Designing a nanobody against a cation efflux protein cytoplasmic domain

The target is a cation efflux protein cytoplasmic domain-containing protein from the PVC group of bacteria.

Target sequence: MKPIDFVGAWQFTLKHFLQSFLEVAFPVIAAVIDWKVPPVSLDKELQEILPDAQPDPERFDKLIRFRLISGLDACLWIHFEFSNQPDPDLEDRLNDRCQRFFDRFGVGVTHVTVLAGEK

Starting nanobody, numbered sequentially from its first residue: QVQLVESGGGSVQAGGSLRLSCAASGYTGGIVMTAWFRQAPGKGDERVAVILIRSGRTNYADSVKGRFTISQDNAKNTVYLQMNSLKPEDTALYYCASLSKVSSNKFYLNWGQGTQVTVSS

A model of the two together, with the target as the first chain:
């Protein structure tokens, strides 16, 4: 059995299908995004919140800023994890990260998790 | 849980065609997108094509654009990859992967074992 490129699969999706993906996966959020404004990857800001956010073949985080129709900005934190077992603390860790980002940068953050692993 | 089984691989001469199938079983109602990937010896994974199940929107890698077509038959829970004008560089193990929504902010990515495609010159 050959391993799959989990990170590469999501980079393909984000590069080519971001709007369509959000319209399917998060229709309420997608409806309020101003798609005339290109989304911005916040890699530097992510490093400030996750100082040990080094490449990990089993985990990947991506932070994207969108302009909303209101004129305000909002962020989507996408957490990718190759996991064989549930992590009961994952939701709390992600909520804490989003709160720290909001406290530091003043922009609301919603998180989403994509899990990959053997059944 | 979702289980994926690929079929349709084999050997073919350059210029030929093959049709791969990715059959999904289990909890298939949550699938939001399916993609085909390929893995060749000595090369990294390449994402070949993606289809969004509800809208039917597709996208292709530049290396296969115009030659490969991804499609779906939702009644059979099956996604297809029609591969035309095959080249020796298309030789690879082809996998499908499906992204399933399981809650408001949680998704699972499932994949199959793959099917070998070999294109001889």
């Amino acid at each position: 059995m050959k391993p799959i490129d989990f990170v590469g699969a999501w980079q393909f999706t984000l590069k080519h299908f971001l709007q369509s993906f959000l319209e399917v996966a998060f229709p309420v959020i997608a409806a309020v995004i101003d798609w005339k404004v290109p989304p911005v990857s916040l890699d530097k800001e992510l490093q400030e919140i996750l100082p040990d956010a080094q490449p990990d073949p089993e985990r990947f985080d991506k932070l994207i800023r969108f302009r909303l129709i209101s004129g305000l900005d909002a962020c989507l934190w996408i957490h990718f994890e190759f996991s064989n077992q549930p992590d009961p603390d994952l939701e709390d860790r992600l909520n804490d990260r989003c709160q720290r980002f909001f406290d530091r940068f003043g922009v609301g953050v919603t998180h989403v998790t994509v899990l990959a692993g053997e059944k | 849980q979702v289980q994926l089984v690929e079929s349709g691989g084999g050997s073919v001469q350059a210029g030929g065609s093959l049709r791969l199938s990715c059959a999904a079983s289990g909890y298939t109602g949550g699938i939001v997108m399916t993609a085909w990937f390929r893995q060749a010896p000595g090369k990294g994974d390449e994402r070949v094509a993606v289809i969004l199940i509800r809208s039917g929107r597709t996208n292709y890698a530049d290396s296969v654009k115009g030659r490969f077509t991804i499609s779906q038959d939702n009644a059979k829970n099956t996604v297809y990859l029609q591969m035309n004008s095959l080249k020796p560089e298309d030789t690879a193990l082809y996998y499908c992967a499906s992204l399933s929504k399981v809650s408001s902010n949680k998704f699972y990515l499932n994949w199959g074992q793959g099917t070998q495609v070999t294109v001889s010159s």

The structures and binding effects described here are all computed, not measured, and experiments could well disagree with them.

1. The first design carried a single edit, L99Q, in CDR3. The predicted effect was strongly negative, and the starting nanobody remained the working design. Leu99 had sat against the target's Trp10 and Phe21, two large aromatic side chains. With Gln99 the model no longer placed the nanobody with any confidence, so there are no new contacts to read. A likely reason is that a polar amide is a poor substitute for a greasy side chain beside two aromatic rings.

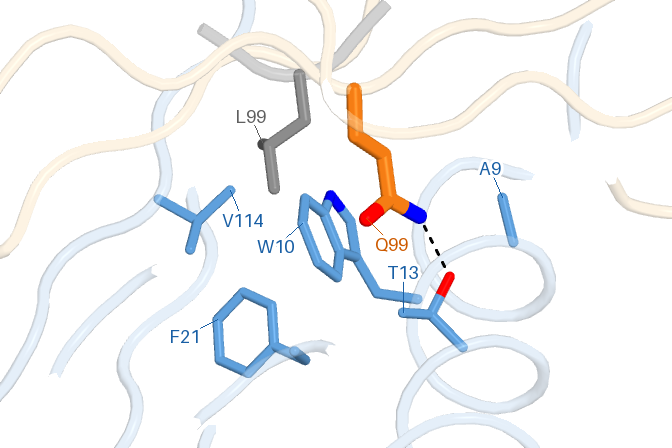
Close-up of L99Q near target residues Trp10 and Phe21, with the old side chain in gray, the new one in orange and the target's residues in blue. Dashes in these pictures mark polar contacts in a single prediction; the text counts only contacts that most of the models share.

2. Next came R57S, in CDR2. Predicted affinity was essentially unchanged, and the edit was not kept. Arg57 had formed a salt bridge with the target's Glu23 and a hydrogen bond to its Ser20. The shorter, uncharged Ser57 made no lasting contact with the target. Elsewhere, the binder's Gln39 picked up contact with target Ile4, while Trp111 let go of Gly117. That so visible a salt bridge could vanish at so little predicted cost suggests it contributed little to this design.

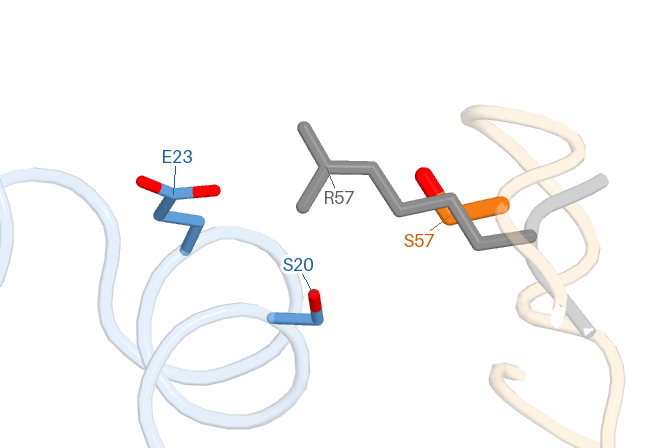
Close-up of R57S with target residues Ser20 and Glu23.

3. The third design joined two CDR3 edits, K101R/N105G. By the model it was about as likely to bind as before, so neither edit was carried forward. The side chain of Lys101 had hydrogen-bonded to the backbone of target Ala25; Arg101 did the same with the neighboring Val24, as might be expected of two long, positively charged side chains. Gly105 gave up the hydrogen bond that Asn105 had made to target Glu91, but kept the backbone-to-backbone hydrogen bond with Thr113. Since the edits came together, their separate effects are unknown.

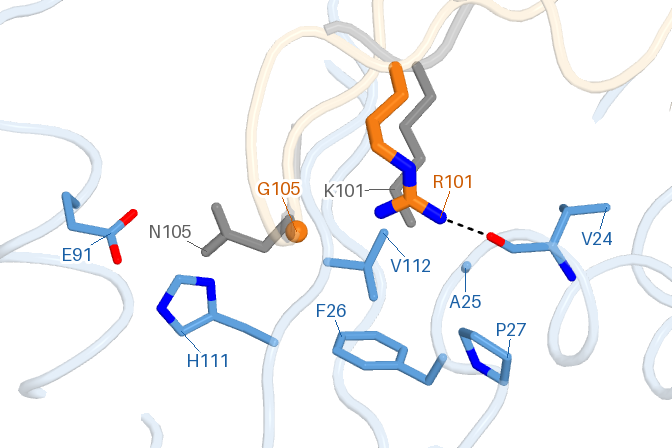
Close-up of K101R/N105G with target residues Val24, Ala25, Glu91 and His111.

4. V50N/N105H paired an edit in CDR2 with one in CDR3. The model gave a predicted gain, and both edits passed into the working design. Val50 had rested against target Phe17; Asn50 instead hydrogen-bonded to Ser20. At 105, the bond to Glu91 was exchanged for contact with target His111, including a hydrogen bond from the His105 side chain to that residue's backbone, and the backbone pairing with Thr113 survived. Both new side chains found polar partners, which may underlie the gain, though the pair cannot be divided between them.

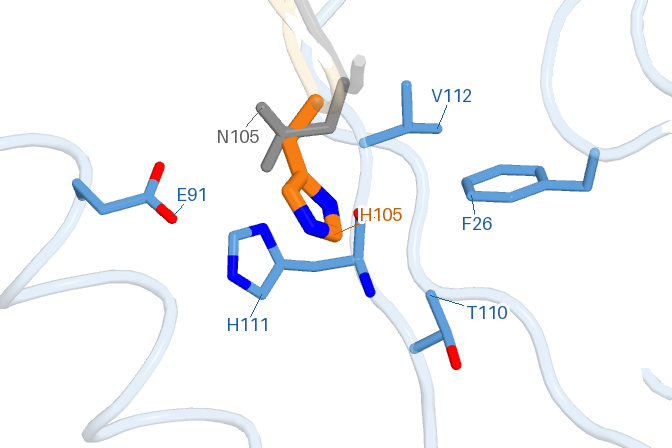
Close-up of N105H with target residues Glu91, His111 and Val112.

5. Y108N/L109M changed two neighbors in CDR3. This design was less likely to bind, by the model, and the working design stood. Tyr108 had lain against target Leu115, whereas Asn108 reached Gly117 and Glu118, with a hydrogen bond to the backbone of Gly117. Met109 touched Trp10 and Thr13 but lost the backbone hydrogen bond that Leu109 had shared with Leu115. The whole nanobody also shifted, and His105 lost its hydrogen bonds to His111 and Thr113. Those losses may outweigh the new contacts, but the effects of the two edits cannot be separated.

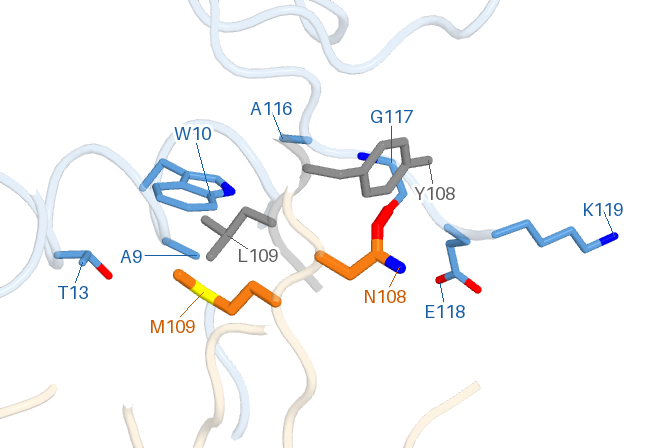
Close-up of Y108N/L109M with target residues Trp10, Thr13, Gly117 and Glu118.

6. In H105Y/K106R, two more adjacent CDR3 residues were replaced. The result was a predicted loss, and neither edit was kept. His105 had held His111 and paired through its backbone with Thr113; Tyr105 only grazed Thr113. Lys106 had lain along Leu115, while Arg106 made no more than slight contact with Thr113 and Leu115. The larger side chains may have fitted less well along this strand, though which of them mattered more is unresolved.

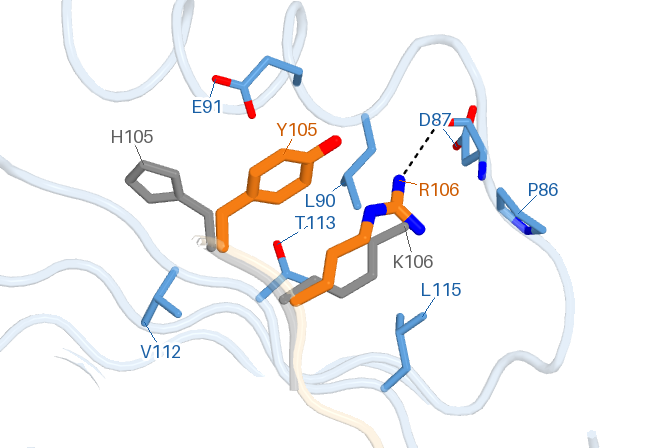
Close-up of H105Y/K106R with target residues Thr113 and Leu115.

7. L99G/F107Y altered two CDR3 positions at once. Predicted affinity fell sharply, and the working design was unchanged. Leu99 had been in contact with target Phe21, and Gly99, having no side chain, left nothing steady there. Tyr107 did rather well on paper: it touched Phe21, Ala25, Phe26 and Val114 and kept the backbone hydrogen bonds with Thr113 and Leu115. The lost contact at 99 is therefore the likelier source of the drop, but this pair alone cannot prove it.

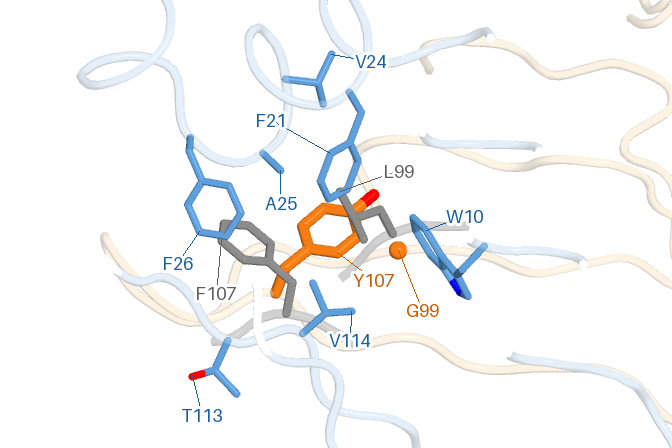
Close-up of L99G/F107Y with target residues Phe21, Ala25, Phe26 and Val114.

8. N50R/L99R placed an arginine in CDR2 and another in CDR3. The predicted effect was severely negative, and both were dropped. Asn50 had hydrogen-bonded to target Ser20, and Leu99 had contacted Phe21. The model could not settle on a reliable placement for the new design, so the arginines' contacts cannot be described. Putting a charge at 99, where the surroundings are largely nonpolar, is a plausible cause, although the change at 50 may have contributed.

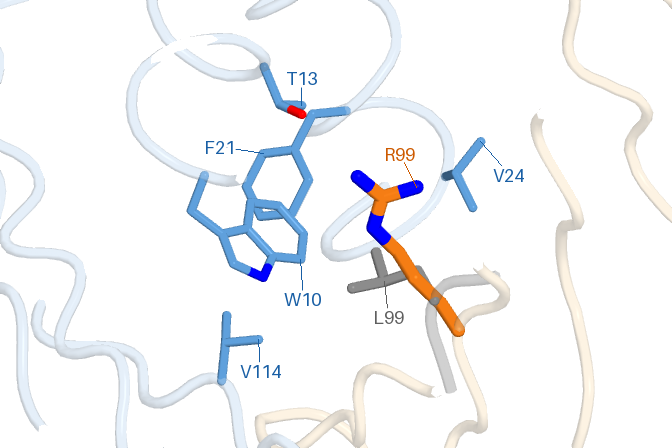
Close-up of L99R with target residues Trp10, Phe21 and Val24.

9. V32G was a lone edit in CDR1. It left the predicted affinity about where it was, and Val32 was retained. Val32 had touched target Val24, and Gly32 made only a trace of that contact. Meanwhile the binder's Leu99 gained contact with Trp10 and Val24. That may have made up for the missing side chain, so position 32 looks tolerant in this setting.

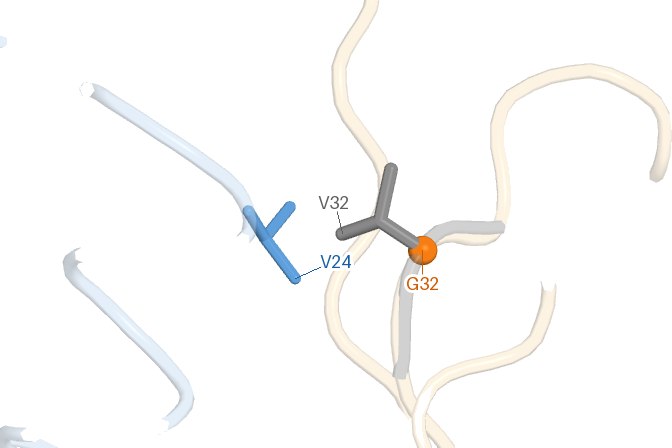
Close-up of V32G with target residue Val24, the old binder laid onto the new pose.

10. F107Q, also made alone, replaced an aromatic residue in CDR3. By the model the design was far less likely to bind, and Phe107 stayed. Its ring had rested against target Ala25 and Val112, while its backbone hydrogen-bonded with Thr113 and Leu115. With Gln107 no trustworthy placement emerged. The polar side chain probably could not replace the nonpolar contact made by the ring.

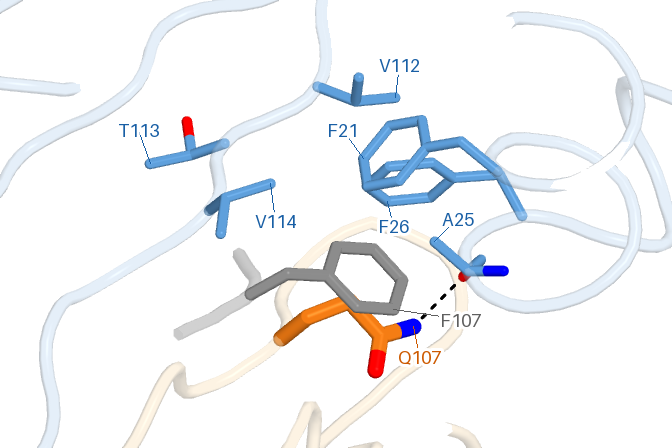
Close-up of F107Q with target residues Ala25, Val112 and Thr113.

11. N50Y/L99D again combined positions 50 and 99. A very large predicted loss followed, and the working design kept Asn50 and Leu99. Those residues had been engaged with target Ser20 and Phe21, respectively. Once more the model offered no dependable arrangement from which to read new contacts. A negative charge facing Phe21 would be expected to fit badly, but the bulky Tyr50 could also have played a part.

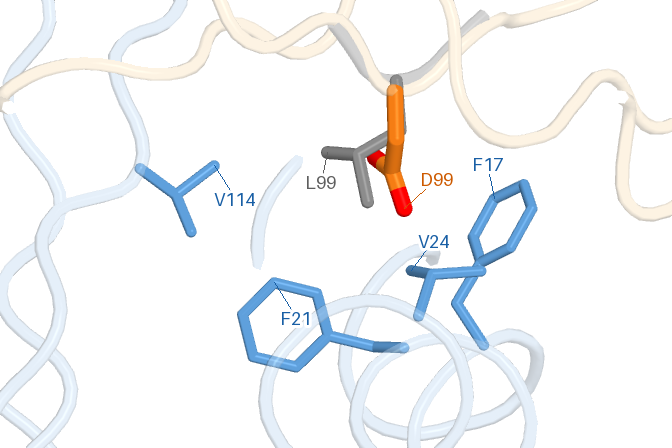
Close-up of L99D with target residues Phe17, Phe21 and Val24, the variant laid onto the earlier design's pose.

12. N59V was a single edit in CDR2. The predicted effect was positive, and Val59 joined the working design. Its direct contacts hardly explain this, since Asn59 had only brushed target Ser20 and Val59 did the same. The one gain was elsewhere, where the binder's Phe37 came up against target Phe6. A less polar side chain may simply suit this part of the interface better, but that remains a guess.

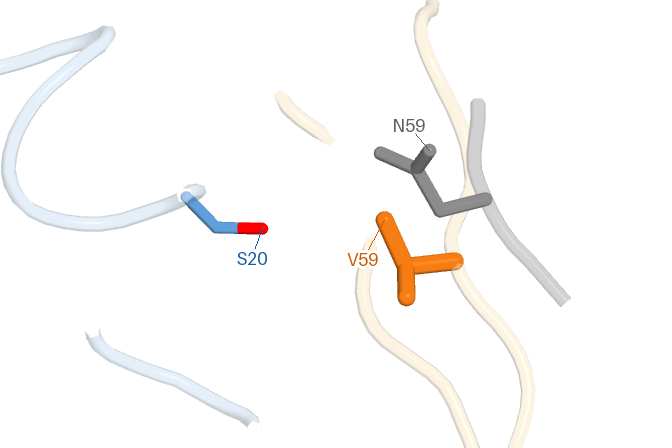
Close-up of N59V with target residue Ser20.

13. M33L/K106L changed one residue in CDR1 and one in CDR3. Predicted affinity held steady, and neither edit was adopted. Leu33 kept Met33's contacts with target Phe17 and Ser20 but lost Phe21. Leu106 kept Leu115 and added Thr113. Small gains and losses were scattered elsewhere: Arg47 formed a hydrogen bond to the backbone of target His16, for example, while Phe37 lost Phe6. These may have balanced out.

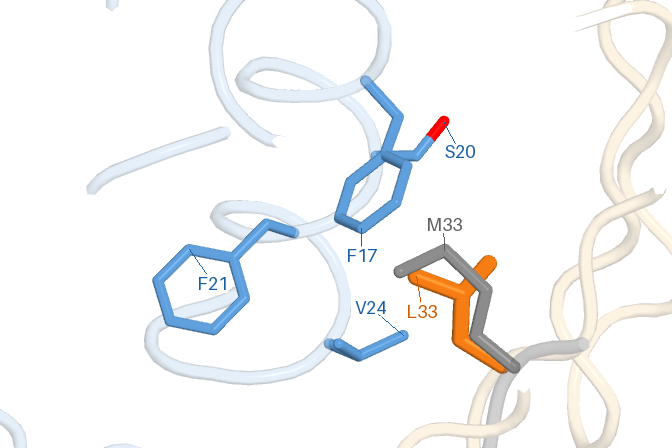
Close-up of M33L with target residues Phe17, Ser20 and Phe21.

14. A97D/K106L brought the same leucine at 106 together with a new CDR3 edit. The model predicted a gain, and both edits entered the working design. Ala97 had touched target Phe6, while Asp97 made only faint contact with Trp10. Leu106 again covered both Thr113 and Leu115, a sensible place for a nonpolar side chain. Contacts also rearranged around Met33 and Phe37. Nothing seen at Asp97 accounts for the improvement, and the pair leaves its share open.

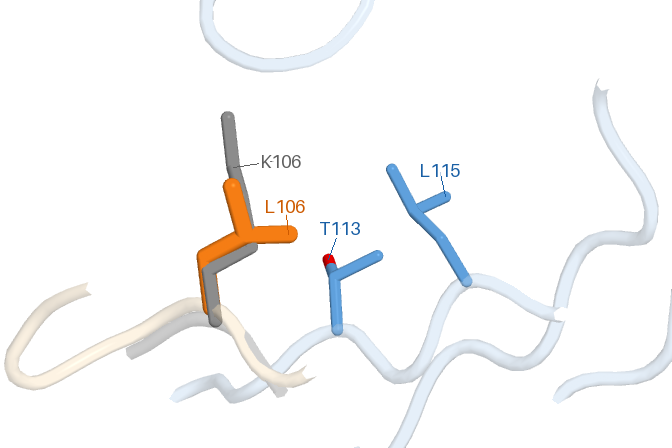
Close-up of K106L with target residues Thr113 and Leu115.

15. L52K/L109I joined a CDR2 edit to a CDR3 edit. There was no meaningful change in predicted affinity, and the working design kept both leucines. Lys52 stayed near target Val24 and formed a salt bridge with Glu23, a natural match of opposite charges, but Arg57 lost its contact with Glu23. Ile109 still met Trp10 and Ala116 and kept the backbone hydrogen bond with Leu115, exchanging Phe6 for Phe80 and Val114.

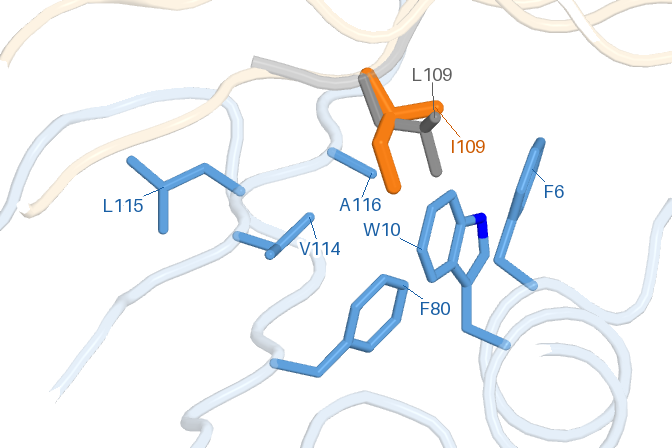
Close-up of L109I with target residues Phe6, Trp10, Phe80 and Ala116.

16. N50V/L106K returned both positions to their starting residues. Predicted affinity dropped steeply, and the edits were rejected. Val50 kept contact with target Phe17 but lost Asn50's hydrogen bond to Ser20, while Lys106 kept Leu115 but lost Thr113. Those local losses fit the direction of the change, yet seem modest for its size, and the two edits cannot be told apart.

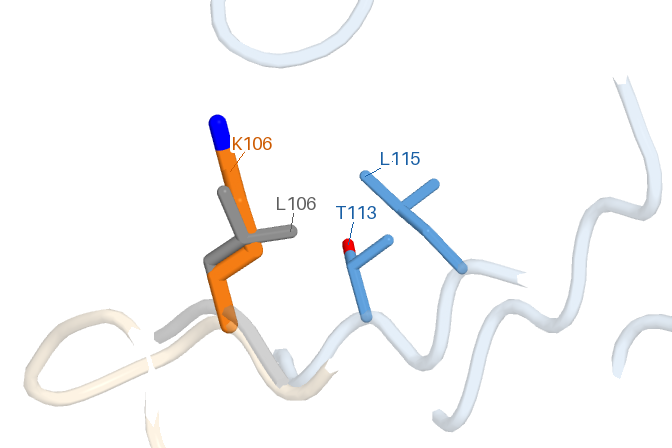
Close-up of L106K with target residues Thr113 and Leu115.

The best design overall was therefore the one from the fourteenth trial, carrying V50N/N59V/A97D/N105H/K106L. By the model it is far more likely to bind than the starting nanobody.

Final nanobody: QVQLVESGGGSVQAGGSLRLSCAASGYTGGIVMTAWFRQAPGKGDERVANILIRSGRTVYADSVKGRFTISQDNAKNTVYLQMNSLKPEDTALYYCDSLSKVSSHLFYLNWGQGTQVTVSS

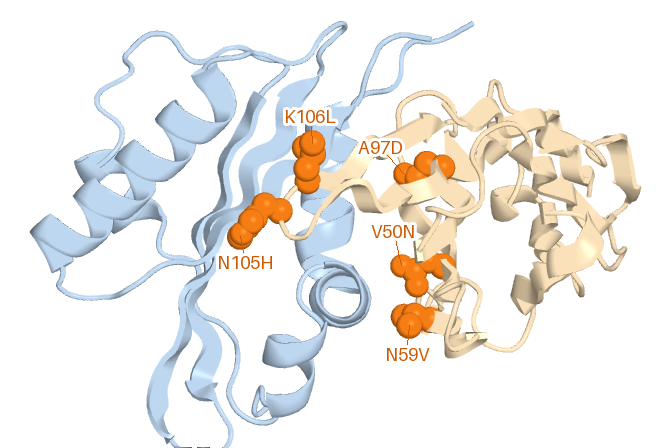
The whole final complex, with the target in pale blue, the binder in pale orange and the side chains that differ from the start as orange spheres.

What the predictions favor is a nonpolar CDR3 set against the target's helix residues Phe6, Trp10 and Phe21 and along its strand from Thr113 to Ala116. Position 99 calls for leucine: glutamine alone was very damaging, and glycine, arginine and aspartate each appeared in designs that fell just as badly. Position 107 needs a large aromatic. Glutamine alone failed there, while tyrosine kept good contacts but was tried only alongside the loss of Leu99. At 109, leucine or isoleucine appears suitable, both keeping the backbone bond to Leu115.

Other preferences are less certain because edits were paired. Leucine at 106 and histidine at 105 look favorable beside the strand, and asparagine at 50 can reach Ser20, whereas arginine, tyrosine and valine there all came in designs that did much worse. Valine at 59 was favored on its own, though the contacts do not say why. Positions 32 and 57 tolerated small replacements, so the Glu23 salt bridge seems optional. Above all, the predictions advise against placing polar or charged side chains at 99, or a polar one at 107.